Target, a helix-turn-helix DNA-binding domain protein from an unclassified Caudoviricetes phage: MDGCRPSCGVITGNQIRAARHLAGIDQVDLAKGSGLSVNTIRNLEAKGFGVASLRKSTIDKVREYFKSIDVFFTCDTRGYVGVCVSRRATDTPRTDTTACNRL

Starting nanobody: EVQLVESGGGVVQPGGSLRLSCVASRITYRISAAAWYRQTPGNQRDWLATISTEGDTAYADSVKGRFTVSRDNAKNTVYLQMNSLRPEDTALYYCRDILNGYWGQGTLVTVSS

Co-folded model of the target and the binder:
Amino acid sequence: MDGCRPSCGVITGNQIRAARHLAGIDQVDLAKGSGLSVNTIRNLEAKGFGVASLRKSTIDKVREYFKSIDVFFTCDTRGYVGVCVSRRATDTPRTDTTACNRL
Amino acid sequence: EVQLVESGGGVVQPGGSLRLSCVASRITYRISAAAWYRQTPGNQRDWLATISTEGDTAYADSVKGRFTVSRDNAKNTVYLQMNSLRPEDTALYYCRDILNGYWGQGTLVTVSS
């Protein structure tokens, strides 16, 4: 059941939208944290499953902001893409790690 | 439940420095990725800085170079070092555990002569 194989290392608009919702932040927060305008964030997300931006500097700004809040873009060897978060906010220390392939 | 508690606010002269601290009320709760926000009356909370559990940081342009976020995971404490303070930095400062959505009550910083 393989519907999609984007190149690892690219980030889709839907991945950015999903990451933002997973983190519980709004587009204004993402814009400020990445050093991009809110309109730029909206345009990135509007690409849907397409590549969010061909400009490496823009994608790096987004990736670095999400890294600062423990959110990572993932890709596996089958071309499946996603997002993940480290969930370590519990009343007891956890020994497990989030298993995700960072982009 | 879990409460975040900010401290270190106060009154300081322009150009001065303050260090804010943020802790959790429960000793077993580990703060996840954390952020600092500030709020002035009549305005929404404004994001300032974030720090991941591994120490990666990001800053709003308005505070970059003047404010430094850090954490000590052994003490389960997050800090905001504020240097070169200006009157427009006067605000109520909040700590947030981003991934679990917890907020503190805020600590007041007043920069005036």

The target site spans helical residues around Ala23, Lys32 and Tyr65 to Ile69, then Asp70 and the stretch from Val85 to Thr92. Structures and outcomes alike are computed predictions, with nothing measured in a lab. Numbering is sequential along each chain. Mutated residues are the nanobody's, and the partners they touch are the target's.

## Design 1

Q: Tyr29 (CDR1) grazes Asp91, while Ser52 (CDR2) rests against Ser68, their backbones hydrogen-bonded. How does Tyr29 to His with Ser52 to Thr fare?

A: Worse than the start, by prediction, and no reliable placement emerges. Threonine's extra methyl may crowd the backbone pairing, though either mutation could be responsible.

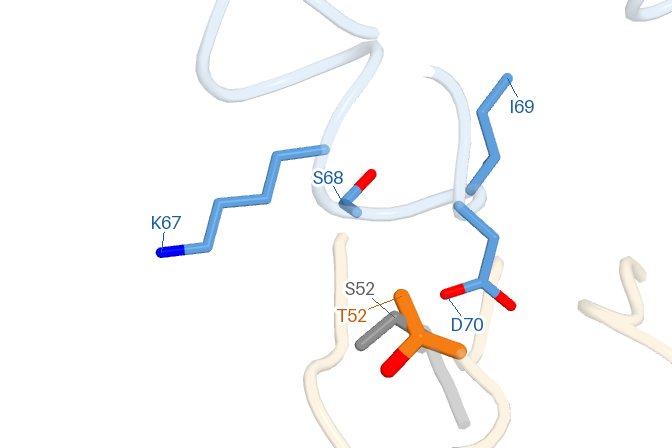
Ser52 to Thr near target Ser68, with old side chains gray, new ones orange and target residues blue in all close-ups. Each close-up shows one of several predicted models, with close polar atoms joined by dashes; the description keeps to bonds found in a majority of the models.

## Design 2

Q: In CDR2, Thr50 touches Tyr65 and Ile69 and hydrogen-bonds to Ser68; Asp56 touches Lys67. Does Thr50 to Asn with Asp56 to Gln strengthen or weaken the complex?

A: It strengthens the modelled complex, and both mutations stay. Gln56 still meets Lys67, while Asn50 hydrogen-bonds to Tyr65 as well as Ser68. An amide can both donate and accept, which may suit these partners.

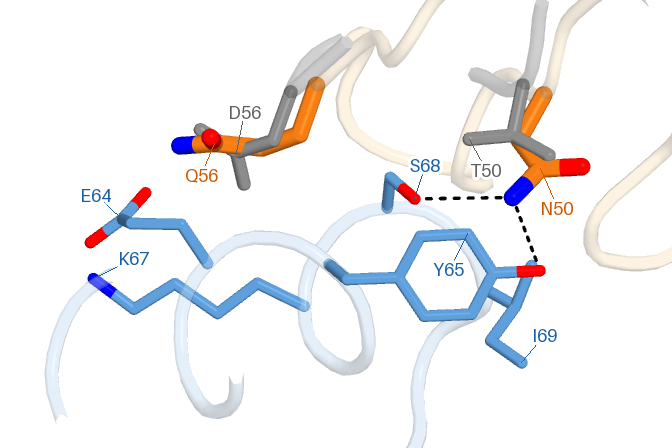
Thr50 to Asn and Asp56 to Gln beside target Tyr65, Lys67 and Ser68.

## Design 3

Q: Tyr29 brushes Thr90, and Glu54 (CDR2) forms a salt bridge with Arg102. Does Tyr29 to Val with Glu54 to Arg give a better predicted binder?

A: Yes, and both carry forward. Val29 has no lasting contact, and Arg54 only skims Asp70, Ser86 and Asp91. Positive charge may suit those aspartates, but the contacts explain little.

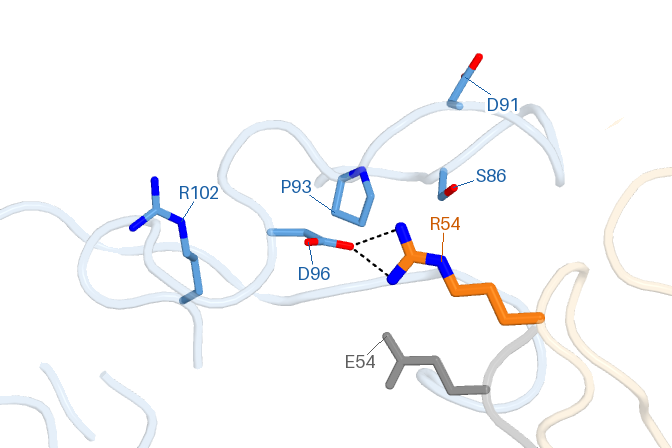
Glu54 to Arg with target Ser86, Asp91 and Arg102.

## Design 4

Q: Asn50 bonds to Tyr65 and Ser68, and Ile51 grazes Ser68. Is Asn50 to Ile with Ile51 to Tyr a good or bad idea?

A: Bad: predicted binding drops sharply, with no dependable pose. Isoleucine cannot make the amide's hydrogen bonds, and a bulky tyrosine may disturb CDR2.

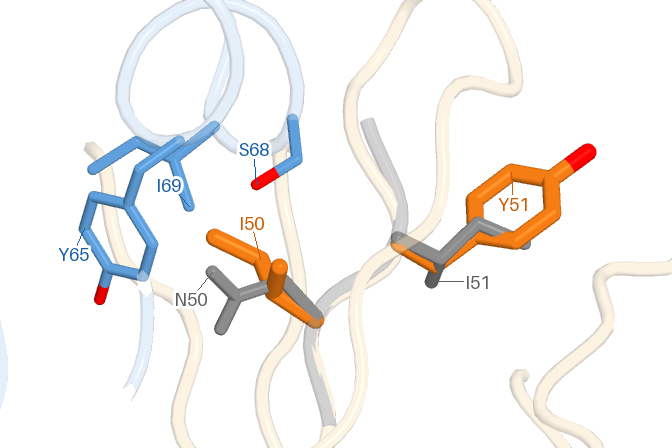
Asn50 to Ile and Ile51 to Tyr, laid onto the earlier pose near target Tyr65 and Ser68.

## Design 5

Q: Ser52 pairs with Ser68, and Asn100 (CDR3) hydrogen-bonds to Arg87. Should Ser52 to Glu with Asn100 to Ser go into affinity maturation?

A: No; it seems to undermine predicted binding badly, leaving the pose uncertain. Glutamate may not fit where the backbones meet, and serine may fall short of Arg87.

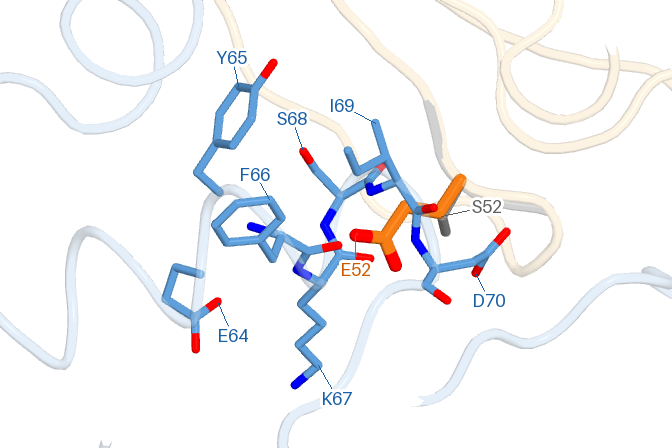
Ser52 to Glu, laid onto the earlier pose beside target Lys67 to Asp70.

## Design 6

Q: Asn50 holds Tyr65 and Ser68, and Gln56 lies against Lys67. How does Asn50 to Thr with Gln56 to Asn fare against the best design so far?

A: Far worse in the prediction, without a trustworthy pose. Both side chains lose reach, which could cost contacts along the target's helix.

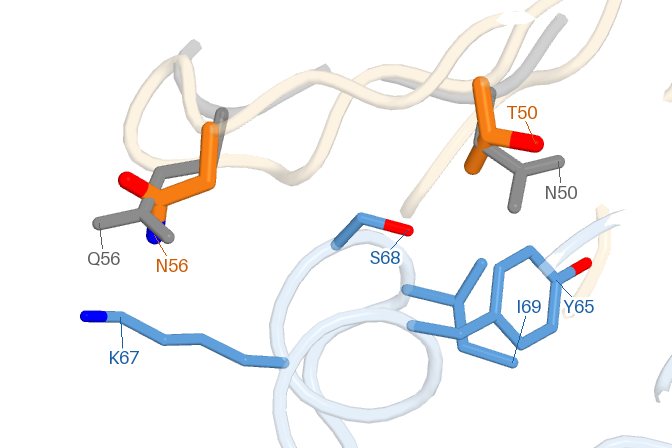
Asn50 to Thr and Gln56 to Asn near target Tyr65, Lys67 and Ser68.

## Design 7

Q: Ala33 (CDR1) touches Ile69, and Ser52 adjoins Ser68. Does Ala33 to Glu with Ser52 to Thr strengthen or weaken the complex?

A: It greatly weakens the modelled complex, which has no clear arrangement. Glutamate would put charge against hydrophobic Ile69 and near acidic Asp70. Thr52 again appears in a losing pair, but is not isolated.

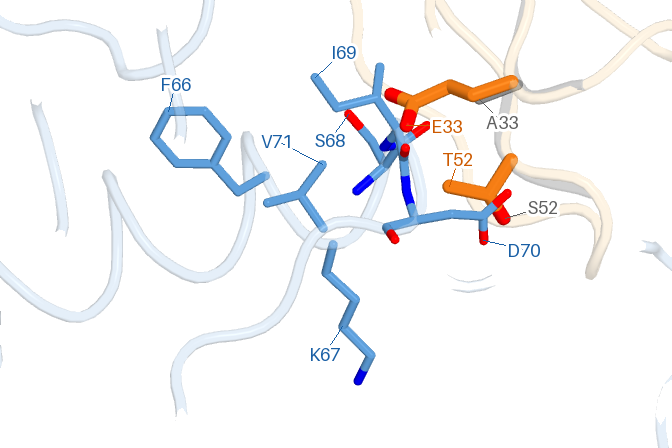
Ala33 to Glu and Ser52 to Thr, laid onto the earlier pose by target Ser68, Ile69 and Asp70.

## Design 8

Q: Thr53 (CDR2) hydrogen-bonds to Asp70 through backbone and side chain and touches Ala89; Arg54 skims Asp70, Ser86 and Asp91. Does Thr53 to Ile with Arg54 to Ser give a better predicted binder?

A: No, a comparable one, so neither is kept. Ile53 retains the backbone bond and leans on Asp70 and Arg87, while Ser54 has no stable partner. Packing may compensate for the lost hydroxyl.

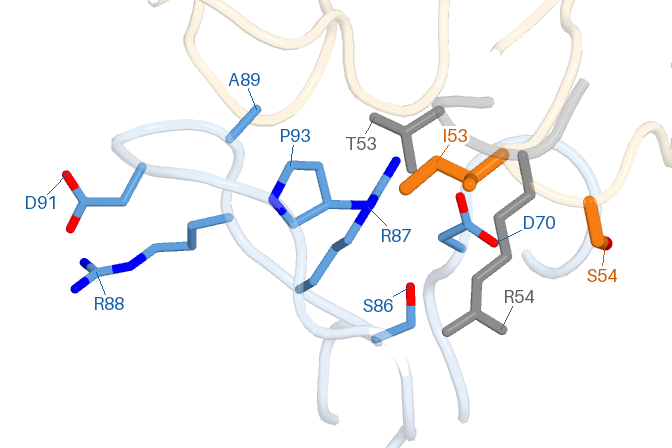
Thr53 to Ile and Arg54 to Ser near target Asp70, Arg87 and Ala89.

## Design 9

Q: Asn50 nestles against Tyr65, Ser68 and Ile69. Is Asn50 to Arg a good or bad idea?

A: Bad: predicted binding falls steeply, and no convincing pose remains. Arginine can donate hydrogen bonds but is probably too long for this spot.

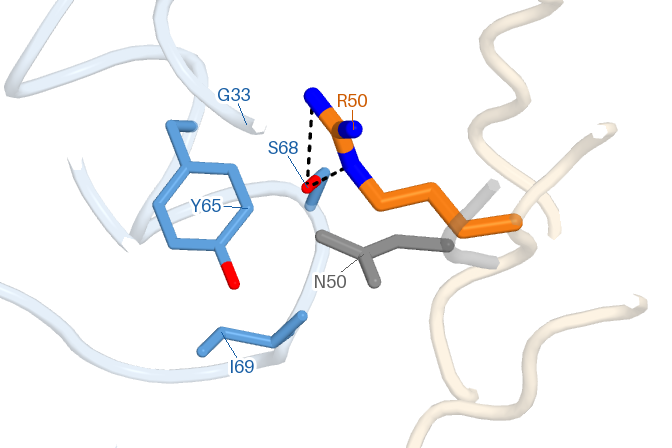
Asn50 to Arg facing target Tyr65, Ser68 and Ile69.

## Design 10

Q: Asn50 bonds to both Tyr65 and Ser68. Should Asn50 to Thr, alone, go into affinity maturation?

A: No; predicted binding suffers heavily and the placement becomes unreliable. This isolates asparagine's value, plausibly its bond to Tyr65. The starting design does dock with Thr50, so the size of the penalty seems to depend on the other mutations.

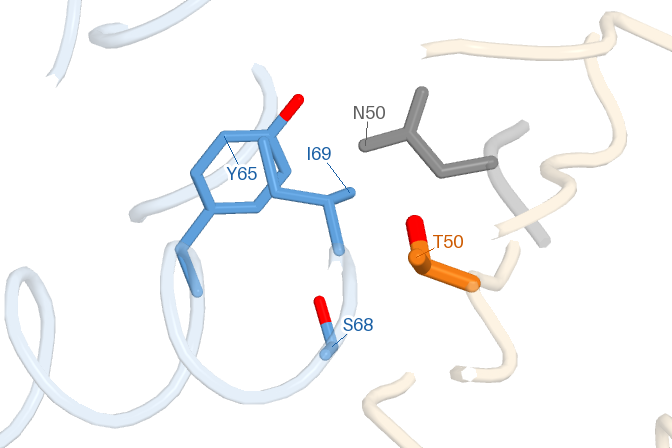
Asn50 to Thr beside target Tyr65, Ser68 and Ile69.

## Design 11

Q: In CDR3, Arg96 hydrogen-bonds to Gly24's backbone and Asn100 to Arg87. How does Arg96 to Lys with Asn100 to Asp fare?

A: Worse, as modelled. Asp100 gains a salt bridge with Arg87, but Lys96 merely brushes Ala23 and Gly24, and nanobody Tyr37 loses its bond to target Asp29. Lysine may lack the reach and geometry to hold that backbone.

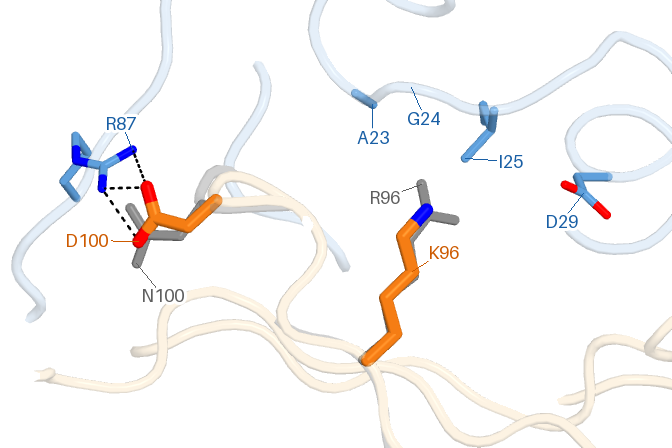
Arg96 to Lys and Asn100 to Asp with target Ala23, Gly24 and Arg87.

## Design 12

Q: Leu99 (CDR3) sits against Val85. Does Leu99 to Glu strengthen or weaken the complex?

A: It weakens the predicted complex severely. Glu99 still touches Val85 and forms a salt bridge with Arg87, and nanobody Arg54 gains one with Asp70, though the Tyr37 bond disappears. Burying a negative charge beside Val85 probably costs more than the bridges repay.

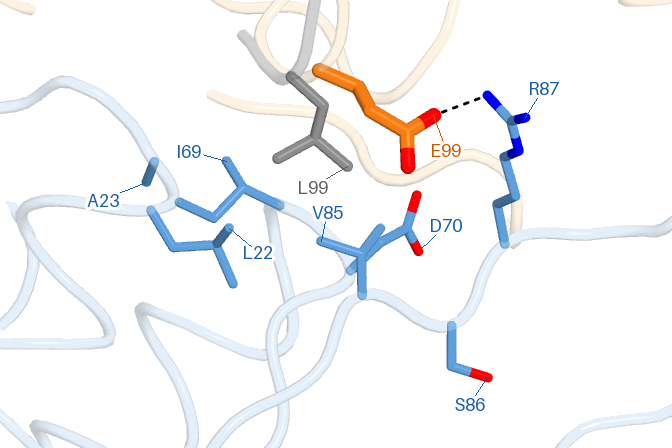
Leu99 to Glu among target Ala23, Ile69, Val85 and Arg87.

## Design 13

Q: Ser52 pairs with Ser68, and Arg96 holds Gly24's backbone. Does Ser52 to Gln with Arg96 to Asn give a better predicted binder?

A: No, a far worse one, with no settled pose. Glutamine may crowd Ser68 and asparagine may not reach Gly24; the two effects cannot be separated.

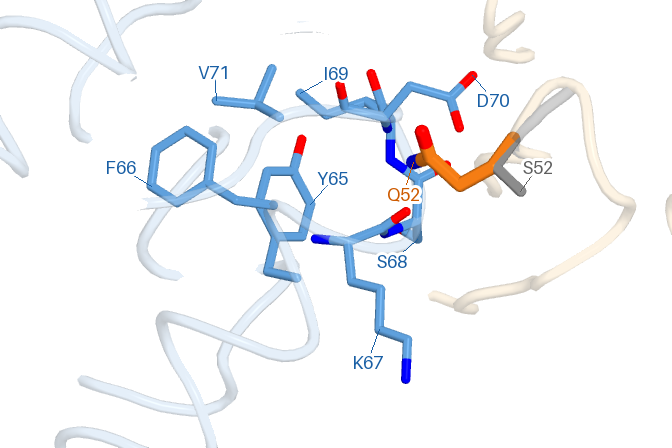
Ser52 to Gln, laid onto the earlier pose next to target Ser68, Ile69 and Asp70.

## Design 14

Q: The nanobody's Ser32 (CDR1) only grazes Arg87. Is Ser32 to Thr a good or bad idea?

A: Good: predicted affinity rises, and the mutation stays. Thr32 presses against Arg87, its added methyl probably filling a gap. Nanobody Ala33 also meets Asp70, and Arg54 bonds to Ala89's backbone.

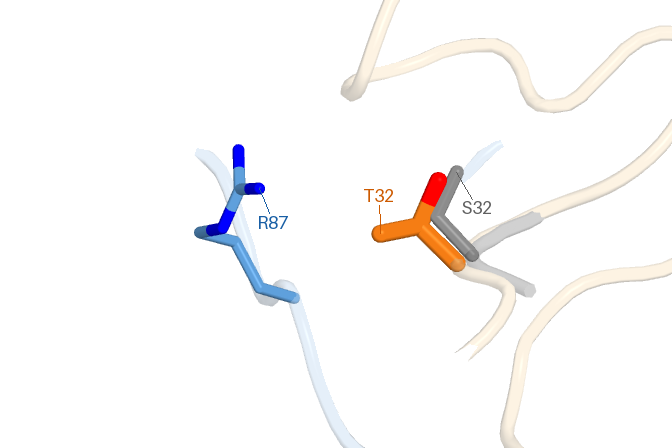
Ser32 to Thr beside target Arg87.

## Design 15

Q: Thr53 bonds to Asp70 and Ala89's backbone and touches Arg88; Ala58 (CDR2) skims Tyr65 and Ser68. Should Thr53 to Asn with Ala58 to Gly go into affinity maturation?

A: No; predicted binding collapses, and no firm pose is found. Position 53 may prefer the branched shape shared by threonine and isoleucine, or glycine may loosen CDR2.

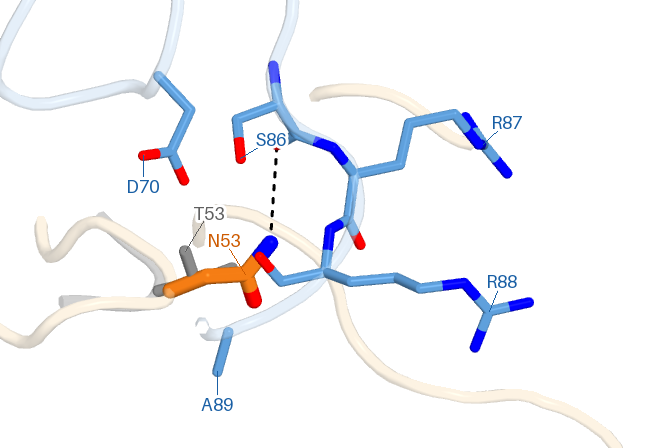
Thr53 to Asn near target Asp70, Arg88 and Ala89.

## Design 16

Q: Thr28 (CDR1) has no lasting contact, and Leu99 touches Val85 and Arg87. How does Thr28 to Gly with Leu99 to His fare against the best design so far?

A: Better by prediction, and both are kept. Gly28 also lacks a partner. His99 lies against Ala23 and Val85, bonds to Ile69's backbone and reaches Arg87 through its own backbone. A ring that both packs and hydrogen-bonds likely helps, though it is not tested alone. The Tyr37 bond is lost here too, so it seems dispensable.

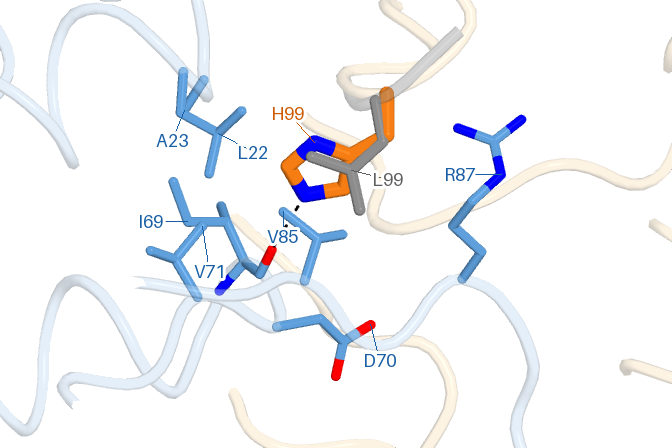
Leu99 to His among target Ala23, Ile69, Val85 and Arg87.

## Design 17

Q: Asn50 bonds to Tyr65 and Ser68, and Ser52 pairs with Ser68. Does Asn50 to Tyr with Ser52 to Tyr strengthen or weaken the complex?

A: It weakens the modelled complex drastically, leaving no credible pose. Two large rings probably cannot fit where CDR2 hugs the target.

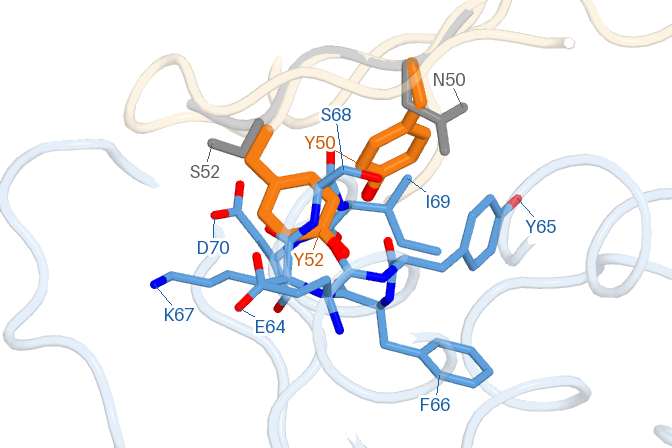
Asn50 to Tyr and Ser52 to Tyr, laid onto the earlier pose along target Tyr65 to Asp70.

## What the target wants

Design 16 is the overall best, predicted to bind far better than the start, with a confidently modelled interface: EVQLVESGGGVVQPGGSLRLSCVASRIGVRITAAAWYRQTPGNQRDWLANISTRGQTAYADSVKGRFTVSRDNAKNTVYLQMNSLRPEDTALYYCRDIHNGYWGQGTLVTVSS

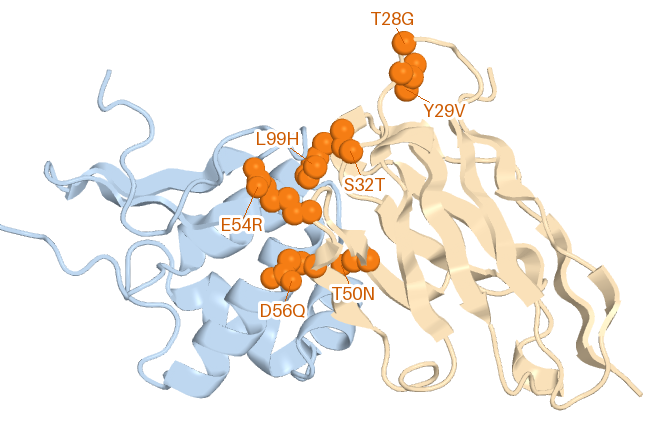
The final complex, target pale blue and nanobody pale orange, with side chains that differ from the start as orange spheres.

The predictions favor a close-fitting CDR2 along target Tyr65 to Asp70: asparagine at 50 for its hydrogen bonds, a small serine at 52, and a branched residue at 53 whose backbone bonds to Asp70. Nanobody Gln56 meets Lys67, and Arg54 reaches the backbones of Ala89 and Asp91.

Around target Ala23, Ile69 and Val85, they favor uncharged packing from nanobody Ala33, Ile98 and His99, with Arg96 holding the backbone of Ala23 and Gly24. Nanobody Thr32 and Asn100 engage target Arg87, while framework Asp46 and Trp47, never varied, meet the helix around target Lys32.

The predictions argue against replacing Asn50 or putting glutamate at 99. On evidence from paired mutations only, they also discourage enlarging Ser52, charging Ala33 or shortening Arg96. A new salt bridge alone is no sign of better predicted binding.